User: The target is the PTS EIIB type-1 domain-containing protein from Actinomycetes: MAIEQTLIDALGGHLNIVEVEPCTMRIRVQVKTQRAVDEAALRVDGVLAVVRSGDVVQIVCGANSDDIATAMIASIQSVAHDTPVEALSQRAHA

The starting antibody Fv is: VH: QVQLVQSGAEVKKPGASVKVSCKAFGYTDDIYFTHWVRQAPGQGLEWVGWIYMNNGHTKYAQKFQGRVTMTRDTSISTAYMELSRLRSDDTAVYYCARDEDPENPDAMLVWGQGTMVTVSS VL: DIQMTQSPSSVSASVGDRVTIACRASQDTNPAVNWYQQRPGKAPQLLIYATKNLQSGVPSRFSGSGSGTDFTLTINSLQPEDFATYYCQQSYDDTDTFGGGTKLEIK

A model of the two together, with the target as the first chain:
Amino acid sequence: MAIEQTLIDALGGHLNIVEVEPCTMRIRVQVKTQRAVDEAALRVDGVLAVVRSGDVVQIVCGANSDDIATAMIASIQSVAHDTPVEALSQRAHA
Amino acid sequence: QVQLVQSGAEVKKPGASVKVSCKAFGYTDDIYFTHWVRQAPGQGLEWVGWIYMNNGHTKYAQKFQGRVTMTRDTSISTAYMELSRLRSDDTAVYYCARDEDPENPDAMLVWGQGTMVTVSS
Amino acid sequence: DIQMTQSPSSVSASVGDRVTIACRASQDTNPAVNWYQQRPGKAPQLLIYATKNLQSGVPSRFSGSGSGTDFTLTINSLQPEDFATYYCQQSYDDTDTFGGGTKLEIK
């Protein structure tokens, strides 16, 4: 499994991810709920540190951080475009 | 719309294990928490733990740590709770419940019918 | 884990009465409490979420309030169907805790 998909799954899947921001040596991720974040699953080869505060998870990947963040964003956008509007509405109300 | 249906009643001897299932029907995804809550006869509600259906992340009440394992199979929208080294004071109705509000994931909106687990010699 | 202390453990009341049920958290670490009703032989049902918000389909005679460590459920003008057991619940550090319950009985 590609590292970007591993990180997305550990963060609780694309519907738990509000925003992914490349920050040079780290990846800043805003999540809906920290409860869904599996920190042990985030600690894969290439992840130097994980810092959690409020609704933000920061994943320190060093020099690879921007490339990984870009891949995460692309993966999330691909799934979001395929998600039916009705399914998103039902998720929010169900 | 969403309905939780649990496996049937179980009778077990002390020292055995039990595995209870909880299947979701209706429209559902895996972006929710399934909680397990038990109630001994004549007693109050006791939270056992939860599993996040998407990634399988779990949290257990301290009392059950080391004896409970929660798993799920997203292909059939089913959560499982296994409790090992059973003793008579584990006799209870075991409920599954799920949140239905992404803004309030700790609010247990939908409940299963409950599964009676009886532990007797 | 947070401890939730519910009081009273039981209350006797008549149809039409106003009843208040209290729930106290052992620590001031979570601003929100959920409330559940459980009728005999039935699964619990969510009444109030996030301290004061009525779940869809719950009659307006139910209300919730509180902050810090002290929370209340109030039932105005009791109806025959309100005689049940009520539980508060709170989350902290990703764990959940229920209060001991309050049994509301007909007088």

Model: Every structure and binding effect here is a model's prediction, with no measurement behind it.

User: I number each chain sequentially, prefixing antibody residues H: or L: and leaving target residues bare. H:Phe33 rests against Arg35 and Ala36, and H:Asn55 hydrogen-bonds to the Asp9 and Ala36 backbones. Is H:p.Phe33Val with H:p.Asn55Arg expected to increase affinity?

Model: No, a large decrease is expected, so the starting design remains the parent, the best so far. No reliable binding geometry emerges; lost packing and backbone bonds may both contribute.

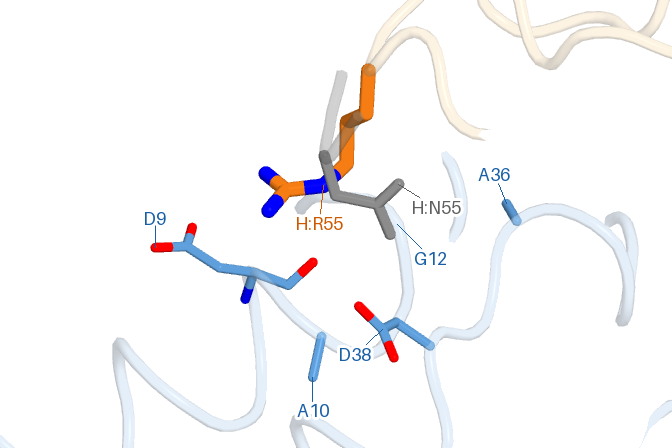
H:p.Asn55Arg is shown near Asp9 and Ala36, with the old side chain gray, the new orange and target residues blue. Dashes in these pictures mark polar contacts in a single prediction; the discussion ignores those that don't recur across predictions.

User: H:Tyr52 bonds to the Gly12 backbone and touches Ala36; H:His57 bonds to the Val37 backbone and touches Asp38. Does H:p.Tyr52Phe with H:p.His57Lys do anything to binding?

Model: Yes, it greatly weakens predicted binding. The antibody's placement becomes uncertain, perhaps because phenylalanine lacks the hydrogen-bonding hydroxyl and lysine poorly mimics histidine's ring.

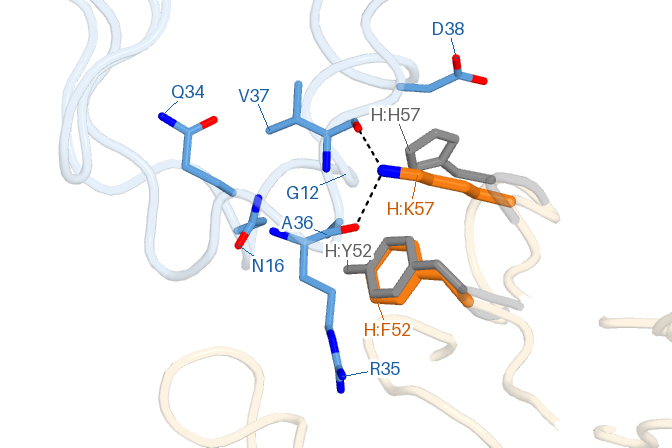
H:p.Tyr52Phe and H:p.His57Lys appear with Gly12, Val37 and Asp38.

User: H:Glu100 touches Ala94, H:Pro102 grazes Arg91 and Ala92, and L:Asp96 salt-bridges Arg35. Tell me what H:p.Glu100Tyr, H:p.Pro102Glu and L:p.Asp96Gln do to affinity.

Model: They lower predicted affinity sharply. Losing the salt bridge may matter, but there is no dependable complex to inspect.

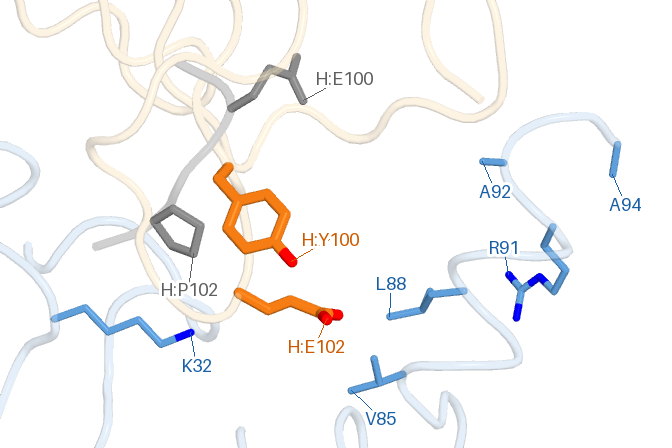
H:p.Glu100Tyr and H:p.Pro102Glu appear with Arg91, Ala92 and Ala94.

User: H:Asp29 salt-bridges Arg91, and L:Asp94 salt-bridges Arg35. Imagine the parent with only H:p.Asp29Glu and L:p.Asp94Asn. How would affinity compare?

Model: Predicted affinity is comparable, and the parent stays. Both bridges vanish, though L:Asn94 still touches Arg35, suggesting neither is essential.

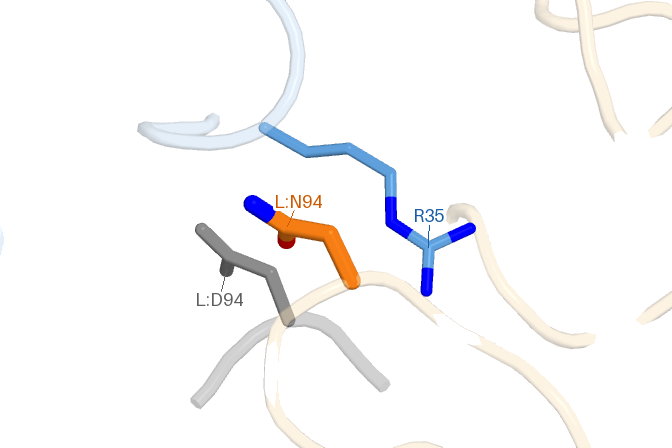
L:p.Asp94Asn is drawn beside Arg35.

User: H:Trp50 lies against Arg35, and H:Tyr52 against Gly12 and Ala36. Would H:p.Trp50Asn with H:p.Tyr52Arg count as affinity-maturing?

Model: No, it severely erodes predicted affinity, leaving no clear binding mode. Removing both rings probably strips packing, and the added positive charge may repel Arg35.

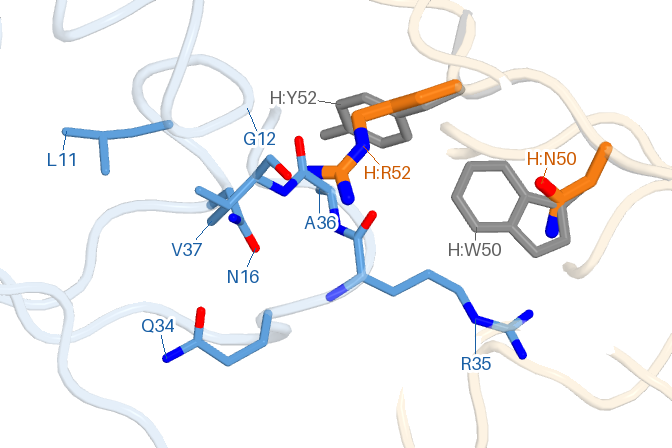
H:p.Trp50Asn and H:p.Tyr52Arg are overlaid on the parent's pose near Gly12 and Arg35.

User: H:Asn54 grazes Asp9, Gly12 and Gly13, while H:Glu100 and H:Pro102 meet the target's tail. Are H:p.Asn54His, H:p.Glu100Trp and H:p.Pro102Tyr expected to increase affinity?

Model: No, little change is expected, so they are dropped. H:His54 touches Gly12 and Gly13, H:Trp100 Arg91, and H:Tyr102 Lys32. Losing the bonds from H:Asn55 to Asp9 and H:His57 to Val37 may offset that packing.

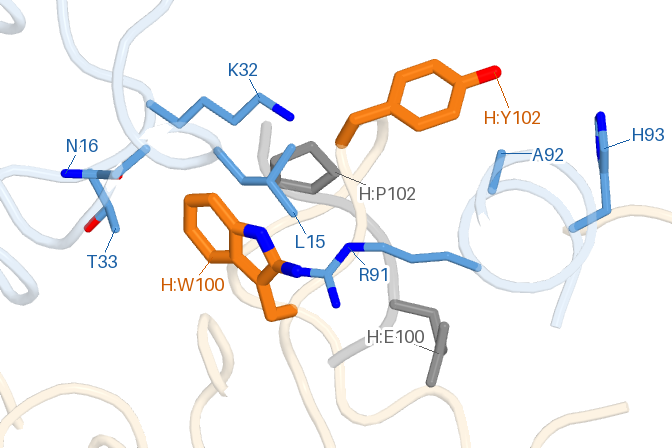
H:p.Glu100Trp and H:p.Pro102Tyr appear near Lys32 and Arg91, with the parent superposed.

User: H:Tyr27 leans on Ala87 and Gln90, H:Tyr52 bonds to Gly12, and L:Asp94 pairs with Arg35. Do H:p.Tyr27Val, H:p.Tyr52Ser and L:p.Asp94Trp affect binding at all?

Model: Yes, modelled binding is much weaker, without a trustworthy arrangement. Shrinking the tyrosines could leave gaps, while tryptophan could crowd Arg35.

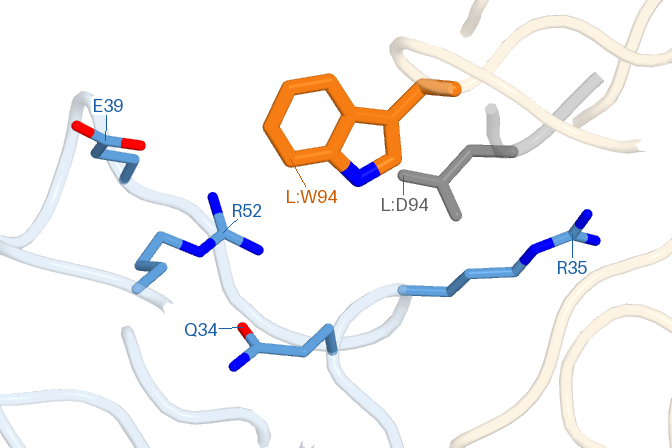
L:p.Asp94Trp is shown with Gln34, Arg35 and Glu39.

User: H:His35 only brushes Arg35, while H:Tyr52 covers Gly12 and Ala36. Tell me what H:p.His35Trp with H:p.Tyr52Gln does to affinity.

Model: It lowers computed affinity. The new contacts are uncertain; either the added bulk or the lost tyrosine ring could be responsible.

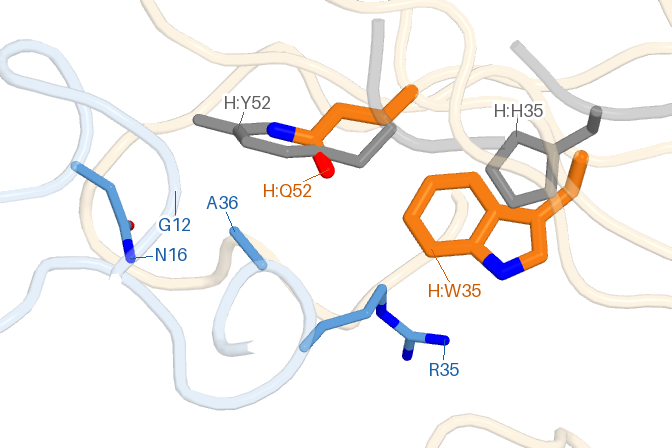
H:p.His35Trp and H:p.Tyr52Gln appear with Gly12, Arg35 and Ala36.

User: H:Tyr27 touches Ala87 and Gln90, H:Asn55 bonds to Asp9 and Ala36, and L:Ser91 bonds to Arg35. Imagine H:p.Tyr27Phe, H:p.Asn55Ser and L:p.Ser91Met together. How would affinity compare?

Model: It is predicted to be far below the parent's, with no settled geometry. Serine may be too short to span the backbone sites, and methionine lacks a hydroxyl for Arg35.

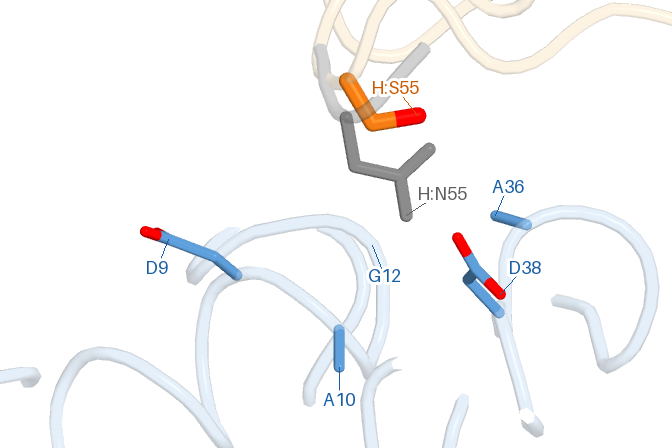
H:p.Asn55Ser is drawn with Asp9 and Ala36.

User: H:Tyr52 and H:His57 hold the Gly12 and Val37 backbones, and H:Glu100 touches Ala94. Would H:p.Tyr52His, H:p.His57Arg and H:p.Glu100Val mature affinity?

Model: No, predicted affinity erodes steeply, and the antibody cannot be placed reliably. Those backbone bonds probably demand precise reach as well as polarity.

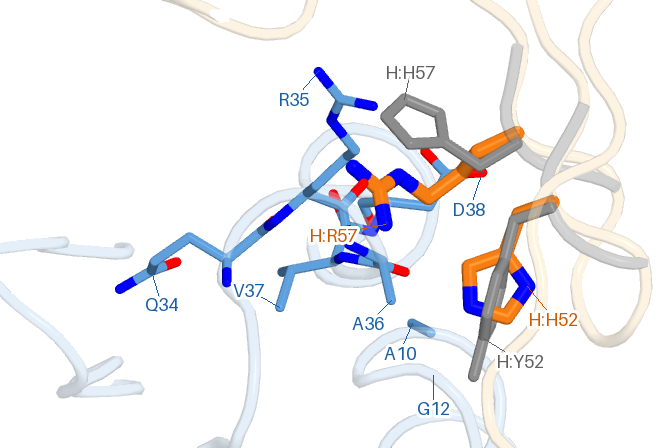
H:p.Tyr52His and H:p.His57Arg are overlaid on the parent's pose near Gly12 and Val37.

User: H:Asn54 skims Asp9, Gly12 and Gly13, and H:Asp106 skims Arg35. Is H:p.Asn54Gly with H:p.Asp106Phe expected to increase affinity?

Model: No, a decrease is expected. The complex becomes ill-defined, which such faint original contacts do not readily explain.

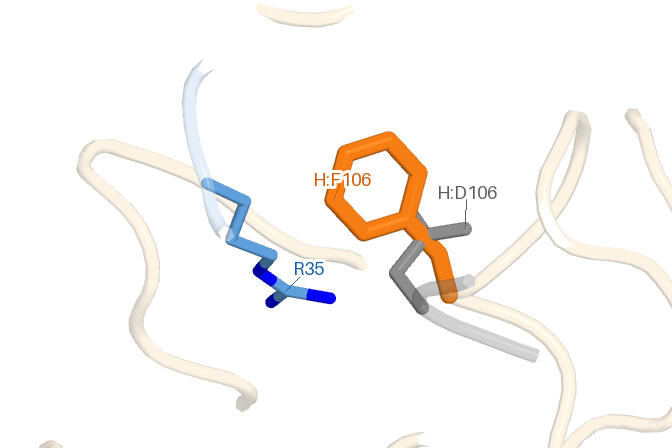
H:p.Asp106Phe is shown beside Arg35.

User: H:Asn54 has those same faint contacts, and H:Glu103 has no lasting ones. Does H:p.Asn54Tyr with H:p.Glu103Asp do anything to binding?

Model: Yes, it strengthens predicted binding and becomes the parent. H:Tyr54 hydrogen-bonds to Asp9 and lies across Gly12 and Gly13, while H:Asp103 stays unengaged. Glycines expose backbone that plausibly suits a flat ring, though this step isolates neither mutation.

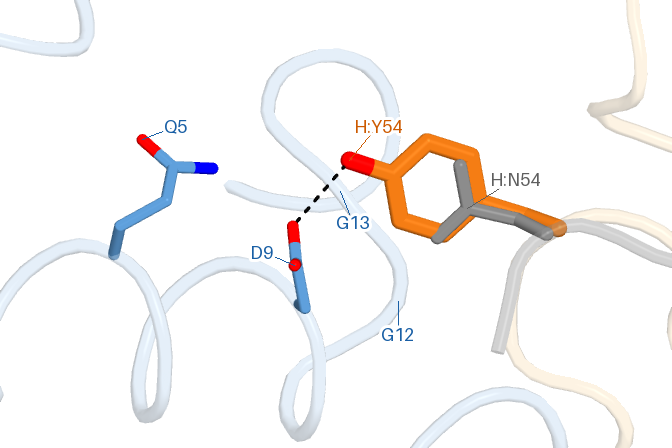
H:p.Asn54Tyr appears with Asp9, Gly12 and Gly13.

User: H:Ile31 touches Leu15, and H:Tyr54 covers Asp9, Gly12 and Gly13. Tell me what H:p.Ile31Leu with H:p.Tyr54His does to affinity.

Model: It lowers modelled affinity. H:Leu31 still meets Leu15, and H:His54 keeps the Asp9 bond but leaves Gly12. The smaller ring may cover less surface, or leucine may fit less well.

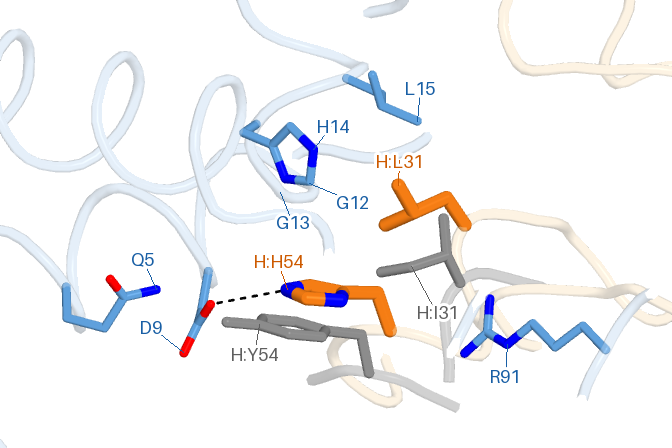
H:p.Ile31Leu and H:p.Tyr54His appear with Asp9, Gly12 and Leu15.

User: In this parent, H:Ile31 meets Leu15 and L:Asp96 merely grazes Arg35. Imagine only H:p.Ile31Ala and L:p.Asp96Asn added. How would affinity compare?

Model: Predicted affinity is far higher, making this the parent. H:Ala31 retains Leu15, which H:Asp29 now touches too, while L:Asn96 makes no persistent contact. A smaller side chain may let CDR-H1 settle closer, but either mutation could contribute.

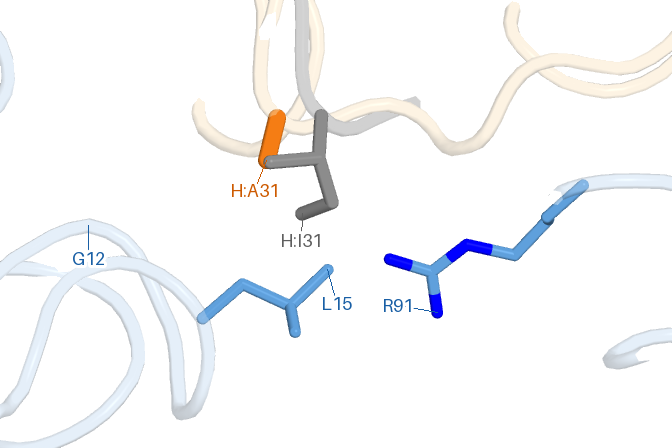
H:p.Ile31Ala is drawn with Gly12, Leu15 and Arg91.

User: H:Asn55 bonds to the Asp9 and Ala36 backbones, while L:Asp93 has no regular partner. Would H:p.Asn55Asp with L:p.Asp93Asn be affinity-maturing?

Model: No, it heavily erodes predicted affinity. H:Asp55 sits near the negative Asp38, H:His57 shifts from Val37 and Asp38 to Arg35 and Ala36, and L:Asn93 remains unengaged. Charge repulsion and loss of the amide's hydrogen-bond donor are likely causes.

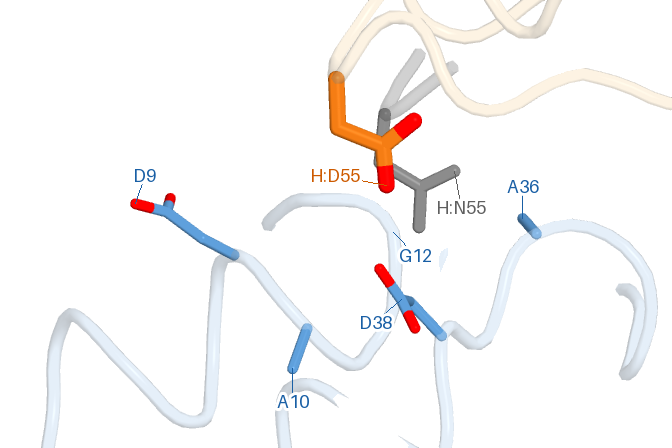
H:p.Asn55Asp is shown with Asp9, Ala36 and Asp38.

User: H:Phe33 contacts Arg35 and Ala36, while L:Asn96 holds nothing steadily. Is H:p.Phe33Val with L:p.Asn96Asp expected to increase affinity?

Model: No, a decrease is expected. Arg35 regains a salt bridge from L:Asp96 and a hydrogen bond from L:Ser91, but H:Val33 misses Ala36. Lost aromatic packing may outweigh those gains.

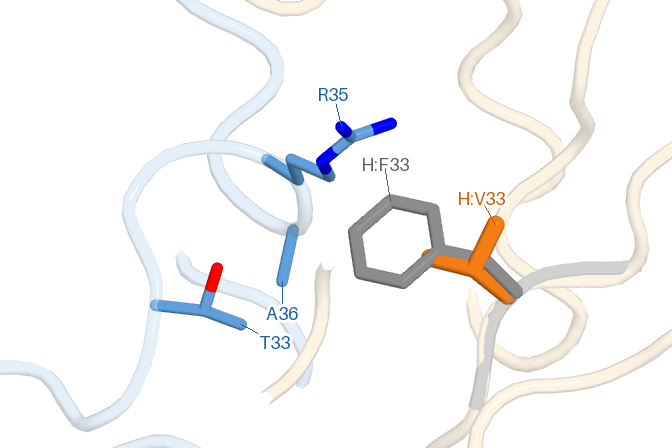
H:p.Phe33Val appears with Thr33, Arg35 and Ala36.

User: H:Tyr52 and H:His57 still bond to Gly12 and Val37, and L:Asn96 is free. Do H:p.Tyr52Leu, H:p.His57Tyr and L:p.Asn96Gln do anything to binding?

Model: Yes, they greatly weaken predicted binding, and no convincing complex forms. Leucine cannot supply tyrosine's hydrogen bond, which may be part of the reason.

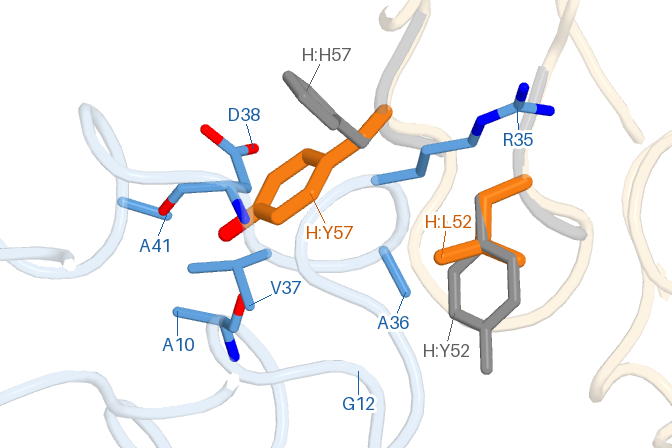
H:p.Tyr52Leu and H:p.His57Tyr are overlaid on the parent's pose near Gly12 and Val37.

User: H:Pro102, H:Asn104 and L:Asn96 all lack stable target contacts here. Tell me what H:p.Pro102Phe, H:p.Asn104Gly and L:p.Asn96Asp do to affinity.

Model: They raise predicted affinity and are kept. H:Phe102 nestles among Leu15, Asn16, Lys32, Thr33 and Ala36; L:Asp96 salt-bridges Arg35, and H:Asp101 now pairs with Arg91. The ring probably covers an unused patch, and H:Gly104, itself out of contact, may help CDR-H3 bend. Their separate contributions are unknown.

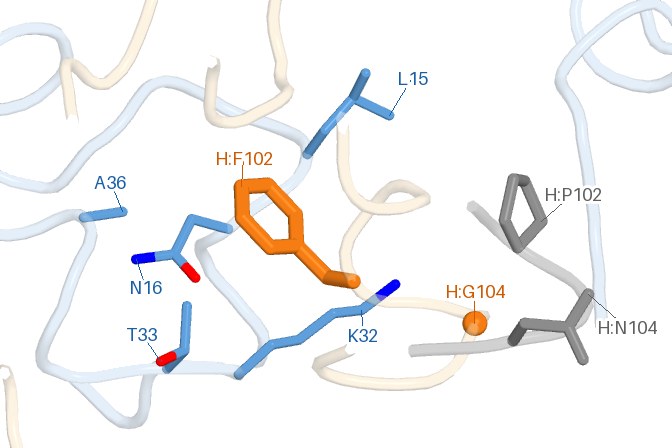
H:p.Pro102Phe and H:p.Asn104Gly appear with Leu15, Lys32 and Thr33, with the parent superposed.

User: Which design is best overall?

Model: The latest parent, predicted to bind far better than the start. It carries H:p.Ile31Ala, H:p.Asn54Tyr, H:p.Pro102Phe, H:p.Glu103Asp and H:p.Asn104Gly, with the original light chain restored: VH: QVQLVQSGAEVKKPGASVKVSCKAFGYTDDAYFTHWVRQAPGQGLEWVGWIYMYNGHTKYAQKFQGRVTMTRDTSISTAYMELSRLRSDDTAVYYCARDEDFDGPDAMLVWGQGTMVTVSS VL: DIQMTQSPSSVSASVGDRVTIACRASQDTNPAVNWYQQRPGKAPQLLIYATKNLQSGVPSRFSGSGSGTDFTLTINSLQPEDFATYYCQQSYDDTDTFGGGTKLEIK

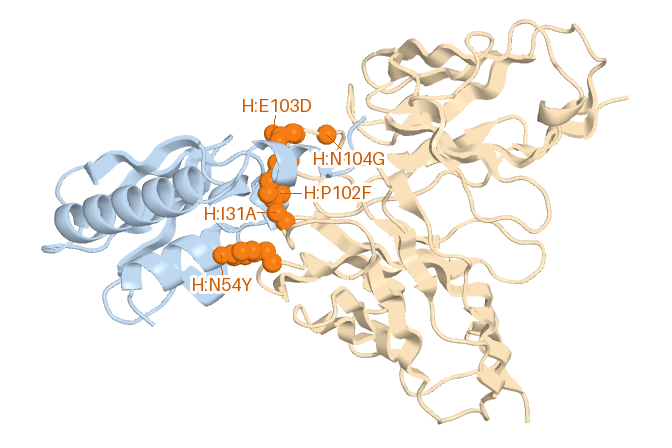
The whole complex shows the target in pale blue, the antibody in pale orange and the changed side chains as orange spheres.

User: What does this target want from a binder?

Model: The predictions favor a CDR-H2 that hydrogen-bonds to exposed target backbone through H:Tyr52, H:Asn55 and H:His57, with H:Tyr54 covering Gly12 and Gly13. Around Arg35 they favor aromatic packing from H:Phe33 and H:Trp50, joined in the final model by the acidic H:Asp106 and L:Asp96, although the latter seems dispensable. Leu15 suits a small H:Ala31 and an aromatic H:Phe102, while H:Asp29 and H:Asp101 meet Arg91 and H:Asp103 meets Lys32.

They disfavor replacing H:Tyr52, H:Asn55 or H:His57, shrinking H:Phe33, and putting negative charge near Asp38. Because every step combines mutations, each single-position preference remains an inference.